The target is a DUF982 domain-containing protein from Afipia.

Target sequence: MPWNSRFIKPIVPAKGRPIATLKDALDYISALPPSEQSAITQEIADAVEMAARGSGPLRPTEACMVRLVHGPIAIADEAPAEQPVTVRRGRPS

Starting antibody Fv, numbered sequentially along each chain: VH: QVQLVQSGAEVKKPGASVKLSCKASGYTSVLDLINWVRQAPGQGLEWIGRILMFTGKPSYAQKFQGRATLTADESTSTAYMELSSLRSEDTAVYFCARNYIHGEYTYLLYWGQGTLVTVSS VL: DIQMTQSPSSLSASVGDRVTITCRASQSISSFLNWYQQKPGKAPKLLIYAASSLQSGVPSRFSGSGSGTDFTLTISSLQPEDFATYYCQQNLDLPLTFGQGTKVEIK

All structures and binding effects described here are predicted by computation, and none has been measured.

The first mutant carries L:p.Leu92Lys in CDR-L3 (L: and H: mark the antibody's light and heavy chains; target residues have no prefix). The original leucine rests against Ser38 and forms a backbone hydrogen bond with Ala39. Predicted binding is greatly improved, and this mutant becomes the template, the design on which further substitutions are made. Lysine keeps the bond to Ala39 and adds hydrogen bonds to the backbone of Pro34 and Gln37, while the pose shifts and L:Phe32 reaches Gln37. Carbonyl oxygens at the end of a helix often lack partners, so they probably suit an amino group better than a hydrocarbon.

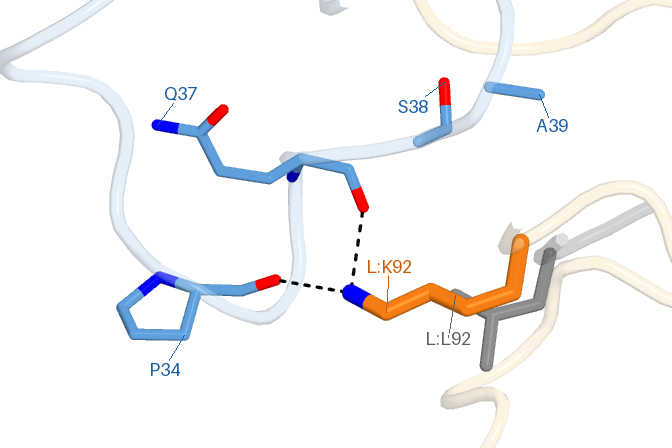
L:p.Leu92Lys with Pro34, Gln37, Ser38 and Ala39, showing the old side chain in gray, the new one in orange and the target in blue. Dashes in these pictures mark polar contacts in a single prediction; the text counts only contacts that most of the models share.

The next mutant combines H:p.Glu104Asp with L:p.Ser30Leu. H:Glu104, in CDR-H3, lies against the like-charged Glu36 and hydrogen-bonds through its backbone to Ser38; L:Ser30 only grazes Ser35. The pair is predicted to weaken binding severely. No reliable pose emerges, so the contacts offer no explanation, although aspartate does retain the negative charge that Glu36 would repel.

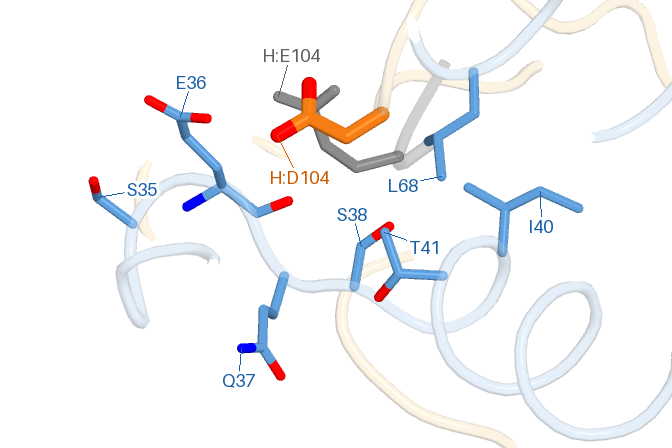
H:p.Glu104Asp beside target residues including Glu36 and Ser38.

Three substitutions follow together: H:p.Leu52Phe, H:p.Glu104Ser and H:p.Thr106Ala. H:Leu52 has no stable contact, H:Glu104 faces Glu36, and H:Thr106 touches Ile40. Predicted binding is improved, and all three enter the template. Serine keeps the bond to Ser38 and gains one to the backbone of Glu36, alanine still touches Ile40, and phenylalanine meets Glu43. In the shifted pose, H:Asp32 forms a salt bridge with Arg67. Exchanging charge repulsion for a hydrogen bond plausibly helps, though the credit cannot be divided.

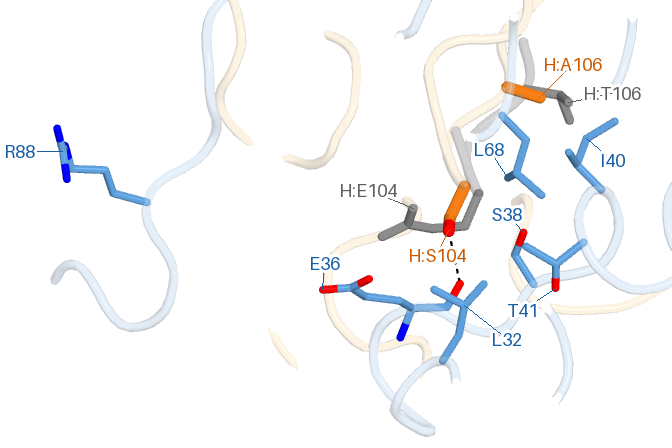
H:p.Glu104Ser and H:p.Thr106Ala near Glu36, Ser38 and Ile40.

H:p.Phe54Thr is then paired with L:p.Ser52Glu. The phenylalanine, in CDR-H2, covers Ala47, Pro57, Pro60 and Cys64, whereas the serine lies off the interface. This mutant scores below the template in predicted binding. Threonine reaches only Pro60, and the glutamate finds no partner. As the pose moves, H:Thr55 leaves Met50 and H:Gly103 loses its backbone bond to Arg67. Uncovering a nonpolar patch with little to compensate is the likely cost.

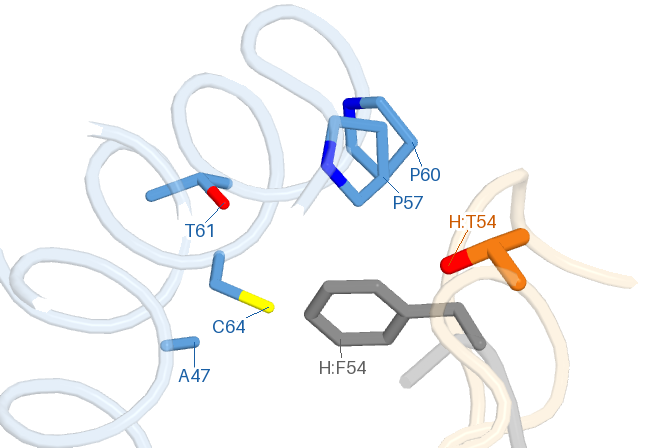
H:p.Phe54Thr with Ala47, Pro57, Pro60, Thr61 and Cys64.

In the mutant with H:p.Tyr100Val and L:p.Asn91Ser, the outgoing tyrosine contacts Pro72 and the asparagine brushes Ser38, Ala39 and Ile40. These substitutions are predicted to strengthen binding, and both are kept. Valine still contacts Pro72, and L:Ser91 makes a backbone hydrogen bond with Ala39, although the H:Asp32 salt bridge is lost. The smaller side chains may let the two CDR3 loops settle more comfortably against the target.

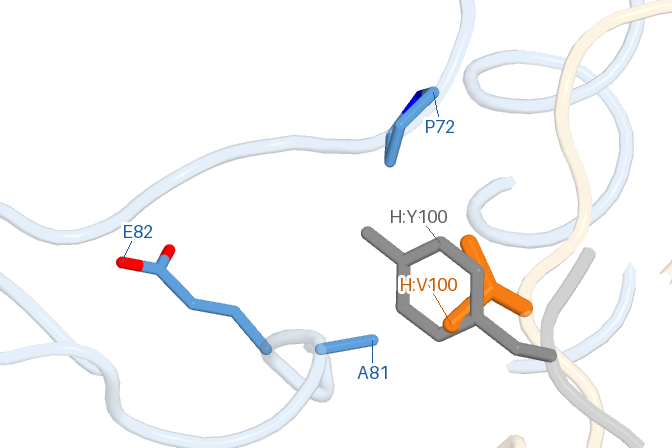
H:p.Tyr100Val near Pro72, Ala81 and Glu82.

H:p.Val100Tyr and H:p.Ser104Glu restore two starting residues, replacing the valine on Pro72 and the serine bonded to the Glu36 backbone. Predicted binding is reduced. Tyrosine touches Arg67 as well as Pro72, but glutamate gives up the serine's bond and again places a negative charge beside Glu36. That repulsion is a reasonable suspect, though the tyrosine may contribute.

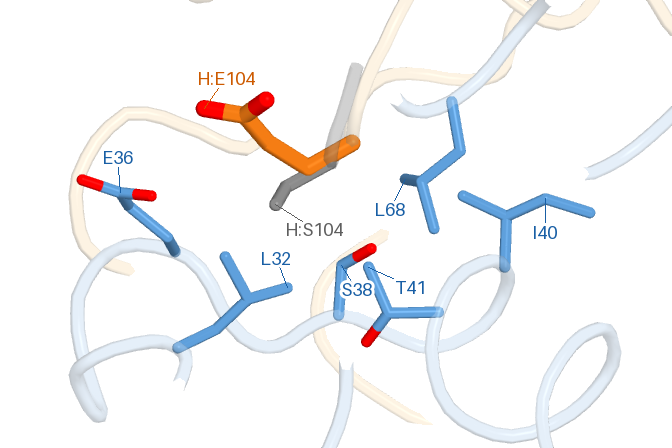
H:p.Ser104Glu among target residues including Glu36, Ser38 and Thr41.

Another mutant introduces L:p.Ser30Gly, where the serine skims Ser35, and L:p.Ser53Arg, where it has no lasting contact. Predicted binding is essentially unchanged, and the template stands. Neither new residue engages the target, which suggests that both serines contribute little.

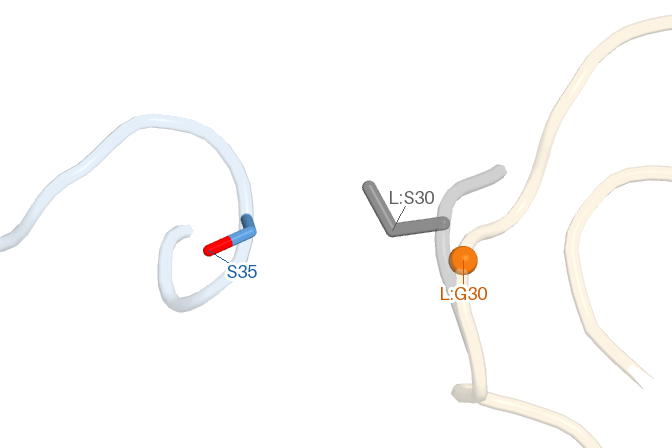
L:p.Ser30Gly next to Ser35.

H:p.Gly103Val, L:p.Ser91Trp and L:p.Lys92Met are tested together. The glycine bonds backbone to backbone with Arg67, both light-chain residues do so with Ala39, and the lysine also reaches Pro34 and Gln37. Predicted binding is sharply reduced, and the complex cannot be modelled with confidence. Backbone hydrogen bonds demand a close approach, which valine or tryptophan could obstruct, and methionine lacks the lysine's amino group. Any of these changes might be responsible.

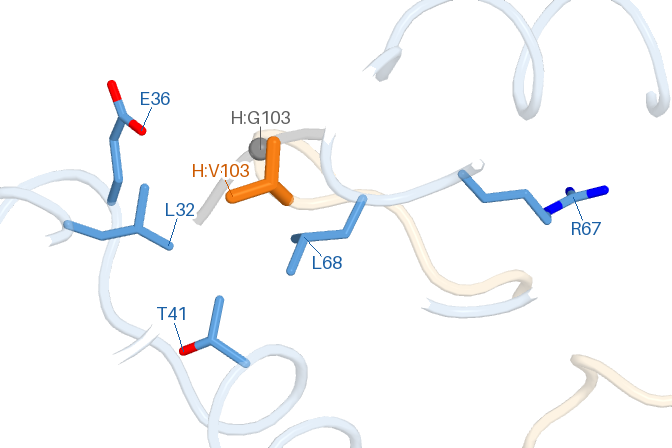
H:p.Gly103Val near Leu32, Glu36, Thr41, Arg67 and Leu68.

The next combination is H:p.Tyr27Asp, H:p.Ile101Tyr and L:p.Lys92Leu. H:Tyr27 has no steady partner, H:Ile101 nestles against Ile40, Ile44 and Arg67, and L:Lys92 holds Pro34 and Gln37. The mutant is predicted to bind less well than the template. Aspartate stays clear of the target, while the new tyrosine adds contact with Leu68 and a hydrogen bond to the Cys64 backbone. However, the lysine's side-chain bonds vanish, as does the bond from H:Gly103 to Arg67. Since leucine at light-chain position 92 is already disfavored by the first mutant, the ring at heavy-chain position 101 cannot be judged separately.

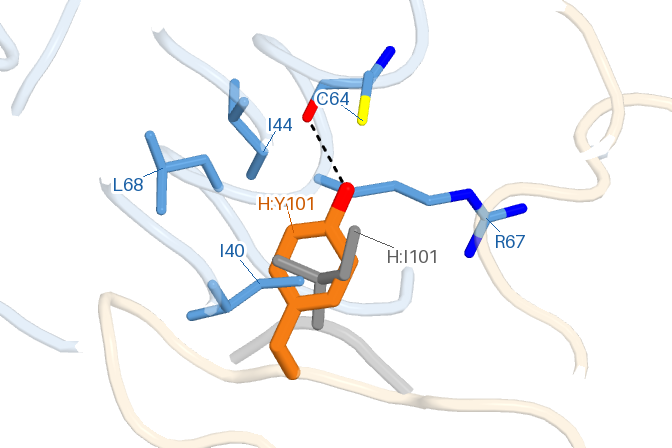
H:p.Ile101Tyr with Ile40, Ile44, Cys64, Arg67 and Leu68.

H:p.Tyr27His, L:p.Ser30Asn and L:p.Asp93Ser replace a tyrosine without stable contacts, a serine just within reach of Ser35, and an aspartate that grazes Ala39. Predicted binding stays about the same, so none is adopted. Histidine now touches Ile75 and asparagine rests on Ser35, while the new serine remains marginal. Such contacts at the rim apparently add little.

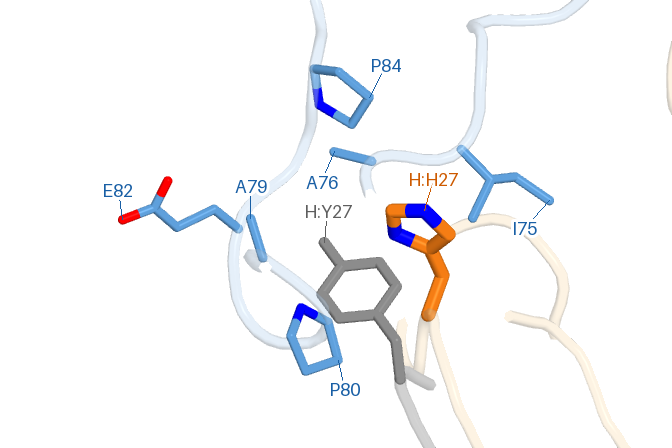
H:p.Tyr27His near Ile75, Ala76 and Pro80, with the old binder superimposed on the new pose.

A further mutant carries H:p.Tyr27Lys, H:p.Leu33Arg and H:p.Thr55Leu. The tyrosine is again unengaged, the leucine lightly touches Ile40 and Glu43, and the threonine lies on Met50. In the prediction, it scores far below the template. Lysine reaches Ala81, and arginine contacts Ile40 and forms a salt bridge with Glu43. Yet the new leucine moves onto Pro57, and H:Phe54 loses Ala47, Pro57 and Cys64. A new salt bridge seemingly cannot repay the disturbed packing of CDR-H2.

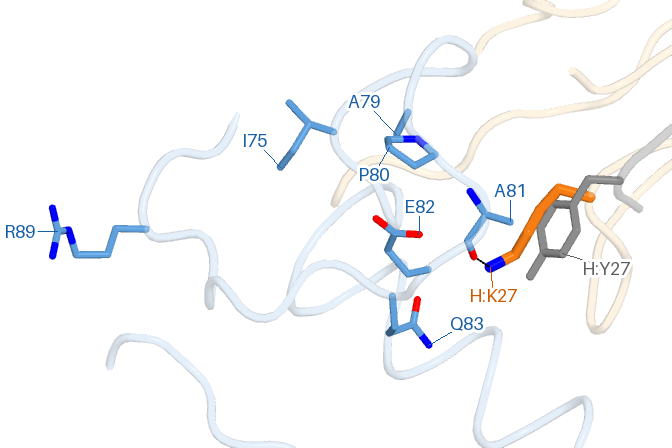
H:p.Tyr27Lys near target residues including Ile75, Ala81 and Glu82.

H:p.Pro58Thr and L:p.Ser53Arg both alter residues with no consistent target contact. Predicted binding is effectively unchanged, and neither is retained. The replacements also stay off the target, and although H:Phe54 slips from Ala47, that loss appears tolerable.

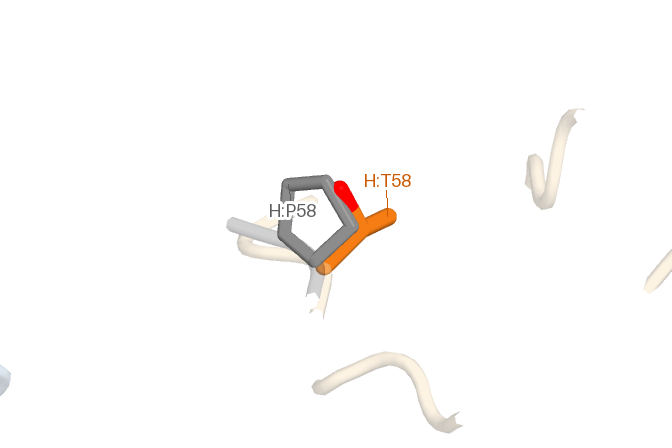
H:p.Pro58Thr, with no target residue near enough to draw.

H:p.Leu33Phe, H:p.Met53Ala and H:p.Phe54Gln come next. The leucine grazes Ile40 and Glu43, the methionine has no stable contact, and the phenylalanine spans Ala47, Pro57, Pro60 and Cys64. Together they are predicted to strengthen binding, and this mutant becomes the template. H:Phe33 packs against Ile40 and Glu43, alanine makes no contact, and glutamine keeps only Pro60. In the altered pose, H:Phe52 leaves Glu43 and lies on Ala47 and Cys64, H:Thr28 reaches Ala76, and H:Asp32 regains its salt bridge with Arg67. These compensations may explain why removing the ring at position 54 is tolerated here, unlike in the threonine mutant.

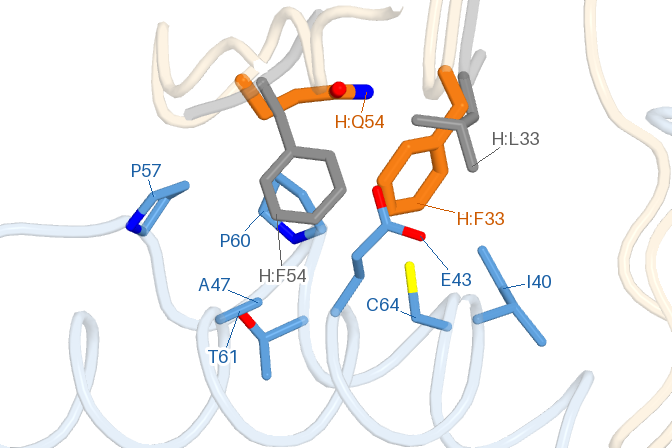
H:p.Phe54Gln and H:p.Leu33Phe with target residues including Ile40, Glu43, Pro60 and Cys64.

The following mutant contains H:p.Thr28Asn, H:p.Gln54Leu and H:p.Ser104Arg, replacing residues that contact Ala76, Pro60 and the Glu36–Ser38 stretch, respectively. Predicted binding is reduced. Leucine recovers Ala47 and Pro57, but asparagine loses Ala76, and the salt bridge between H:Arg98 and Asp77 breaks. Arginine touches Glu36 without forming a salt bridge, and both hydrogen bonds made by the serine disappear. Position 104 may therefore need a small hydrogen-bonding residue more than a complementary charge.

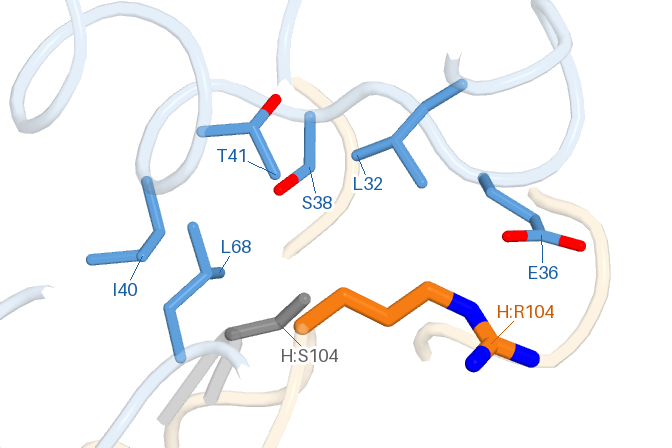
H:p.Ser104Arg near Glu36, Ser38 and Ile40.

H:p.Tyr27Arg, H:p.Lys57Arg and H:p.Ile101Phe are made together. In this template the tyrosine touches Ile75, the lysine pairs with Asp46 and lies on Met50, and the isoleucine meets Ile40, Ile44 and Arg67. The combination is predicted to weaken binding. H:Arg27 loses Ile75, H:Arg57 preserves the salt bridge, and phenylalanine extends to Cys64 and Leu68. Meanwhile H:Val100 loses Pro72 and Asp77, and H:Arg98 parts from Asp77. As with tyrosine at position 101, the ring may gain local contacts by displacing its neighbors in the loop.

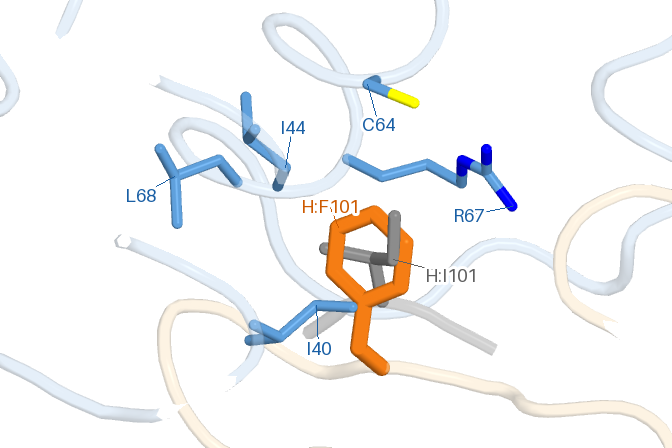
H:p.Ile101Phe among Ile40, Ile44, Cys64, Arg67 and Leu68.

Another mutant joins H:p.Arg50Phe, H:p.Tyr110Met and L:p.Ser30Gln. The arginine forms a salt bridge with Glu43, the tyrosine hydrogen-bonds to the backbone of Asp77 and Glu78, and the serine grazes Ser35. Its predicted binding falls below the template's. Phenylalanine merely rests on Glu43, methionine on Glu78 and glutamine on Ser35. The likely cost is that the heavy-chain replacements leave the target's polar groups without their former partners.

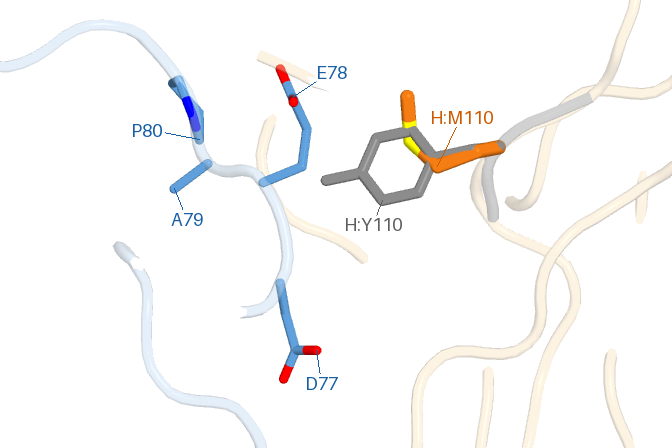
H:p.Tyr110Met beside Asp77, Glu78, Ala79 and Pro80.

The best design is the template established with H:p.Leu33Phe, H:p.Met53Ala and H:p.Phe54Gln. It also carries H:p.Leu52Phe, H:p.Tyr100Val, H:p.Glu104Ser, H:p.Thr106Ala, L:p.Asn91Ser and L:p.Leu92Lys. Its interface is modelled with confidence, and its predicted binding is greatly improved over the starting antibody.

Final sequence: VH: QVQLVQSGAEVKKPGASVKLSCKASGYTSVLDFINWVRQAPGQGLEWIGRIFAQTGKPSYAQKFQGRATLTADESTSTAYMELSSLRSEDTAVYFCARNVIHGSYAYLLYWGQGTLVTVSS VL: DIQMTQSPSSLSASVGDRVTITCRASQSISSFLNWYQQKPGKAPKLLIYAASSLQSGVPSRFSGSGSGTDFTLTISSLQPEDFATYYCQQSKDLPLTFGQGTKVEIK

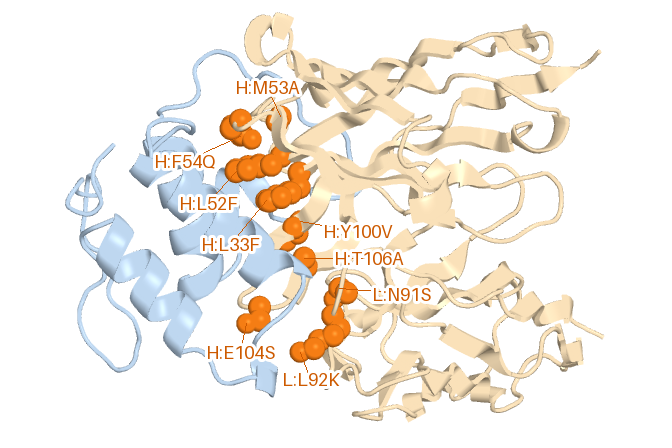
The whole final complex, with the target in pale blue, the binder in pale orange and side chains that differ from the start as orange spheres.

For this target, the predictions favor a binder that satisfies the exposed backbone from Pro34 to Ala39. L:Lys92 has the clearest support, as the only substitution tested alone. Small residues accompany it: L:Ser91 against Ala39, H:Ser104 against Glu36 and Ser38, and H:Gly103 against the backbone of Arg67.

The helical surface is best matched by nonpolar side chains of moderate reach: H:Phe33, H:Ile101 and H:Ala106 around Ile40, H:Phe52 on Ala47 and Cys64, and H:Val100 on Pro72. Polar partners complete the modelled interface, with H:Arg50 at Glu43, H:Lys57 at Asp46, H:Asp32 at Arg67, and H:Arg98 and H:Tyr110 at Asp77.

Although the evidence comes from combined substitutions, the predictions disfavor a charged residue at heavy-chain position 104, an aromatic ring in place of H:Ile101, bulk at H:Gly103 or L:Ser91, and uncovering the Ala47–Cys64 patch without compensation. They also argue against trading the polar groups of H:Arg50 and H:Tyr110 for nonpolar ones. Added contacts are predicted to be of little use when they come at the expense of these hydrogen bonds and salt bridges.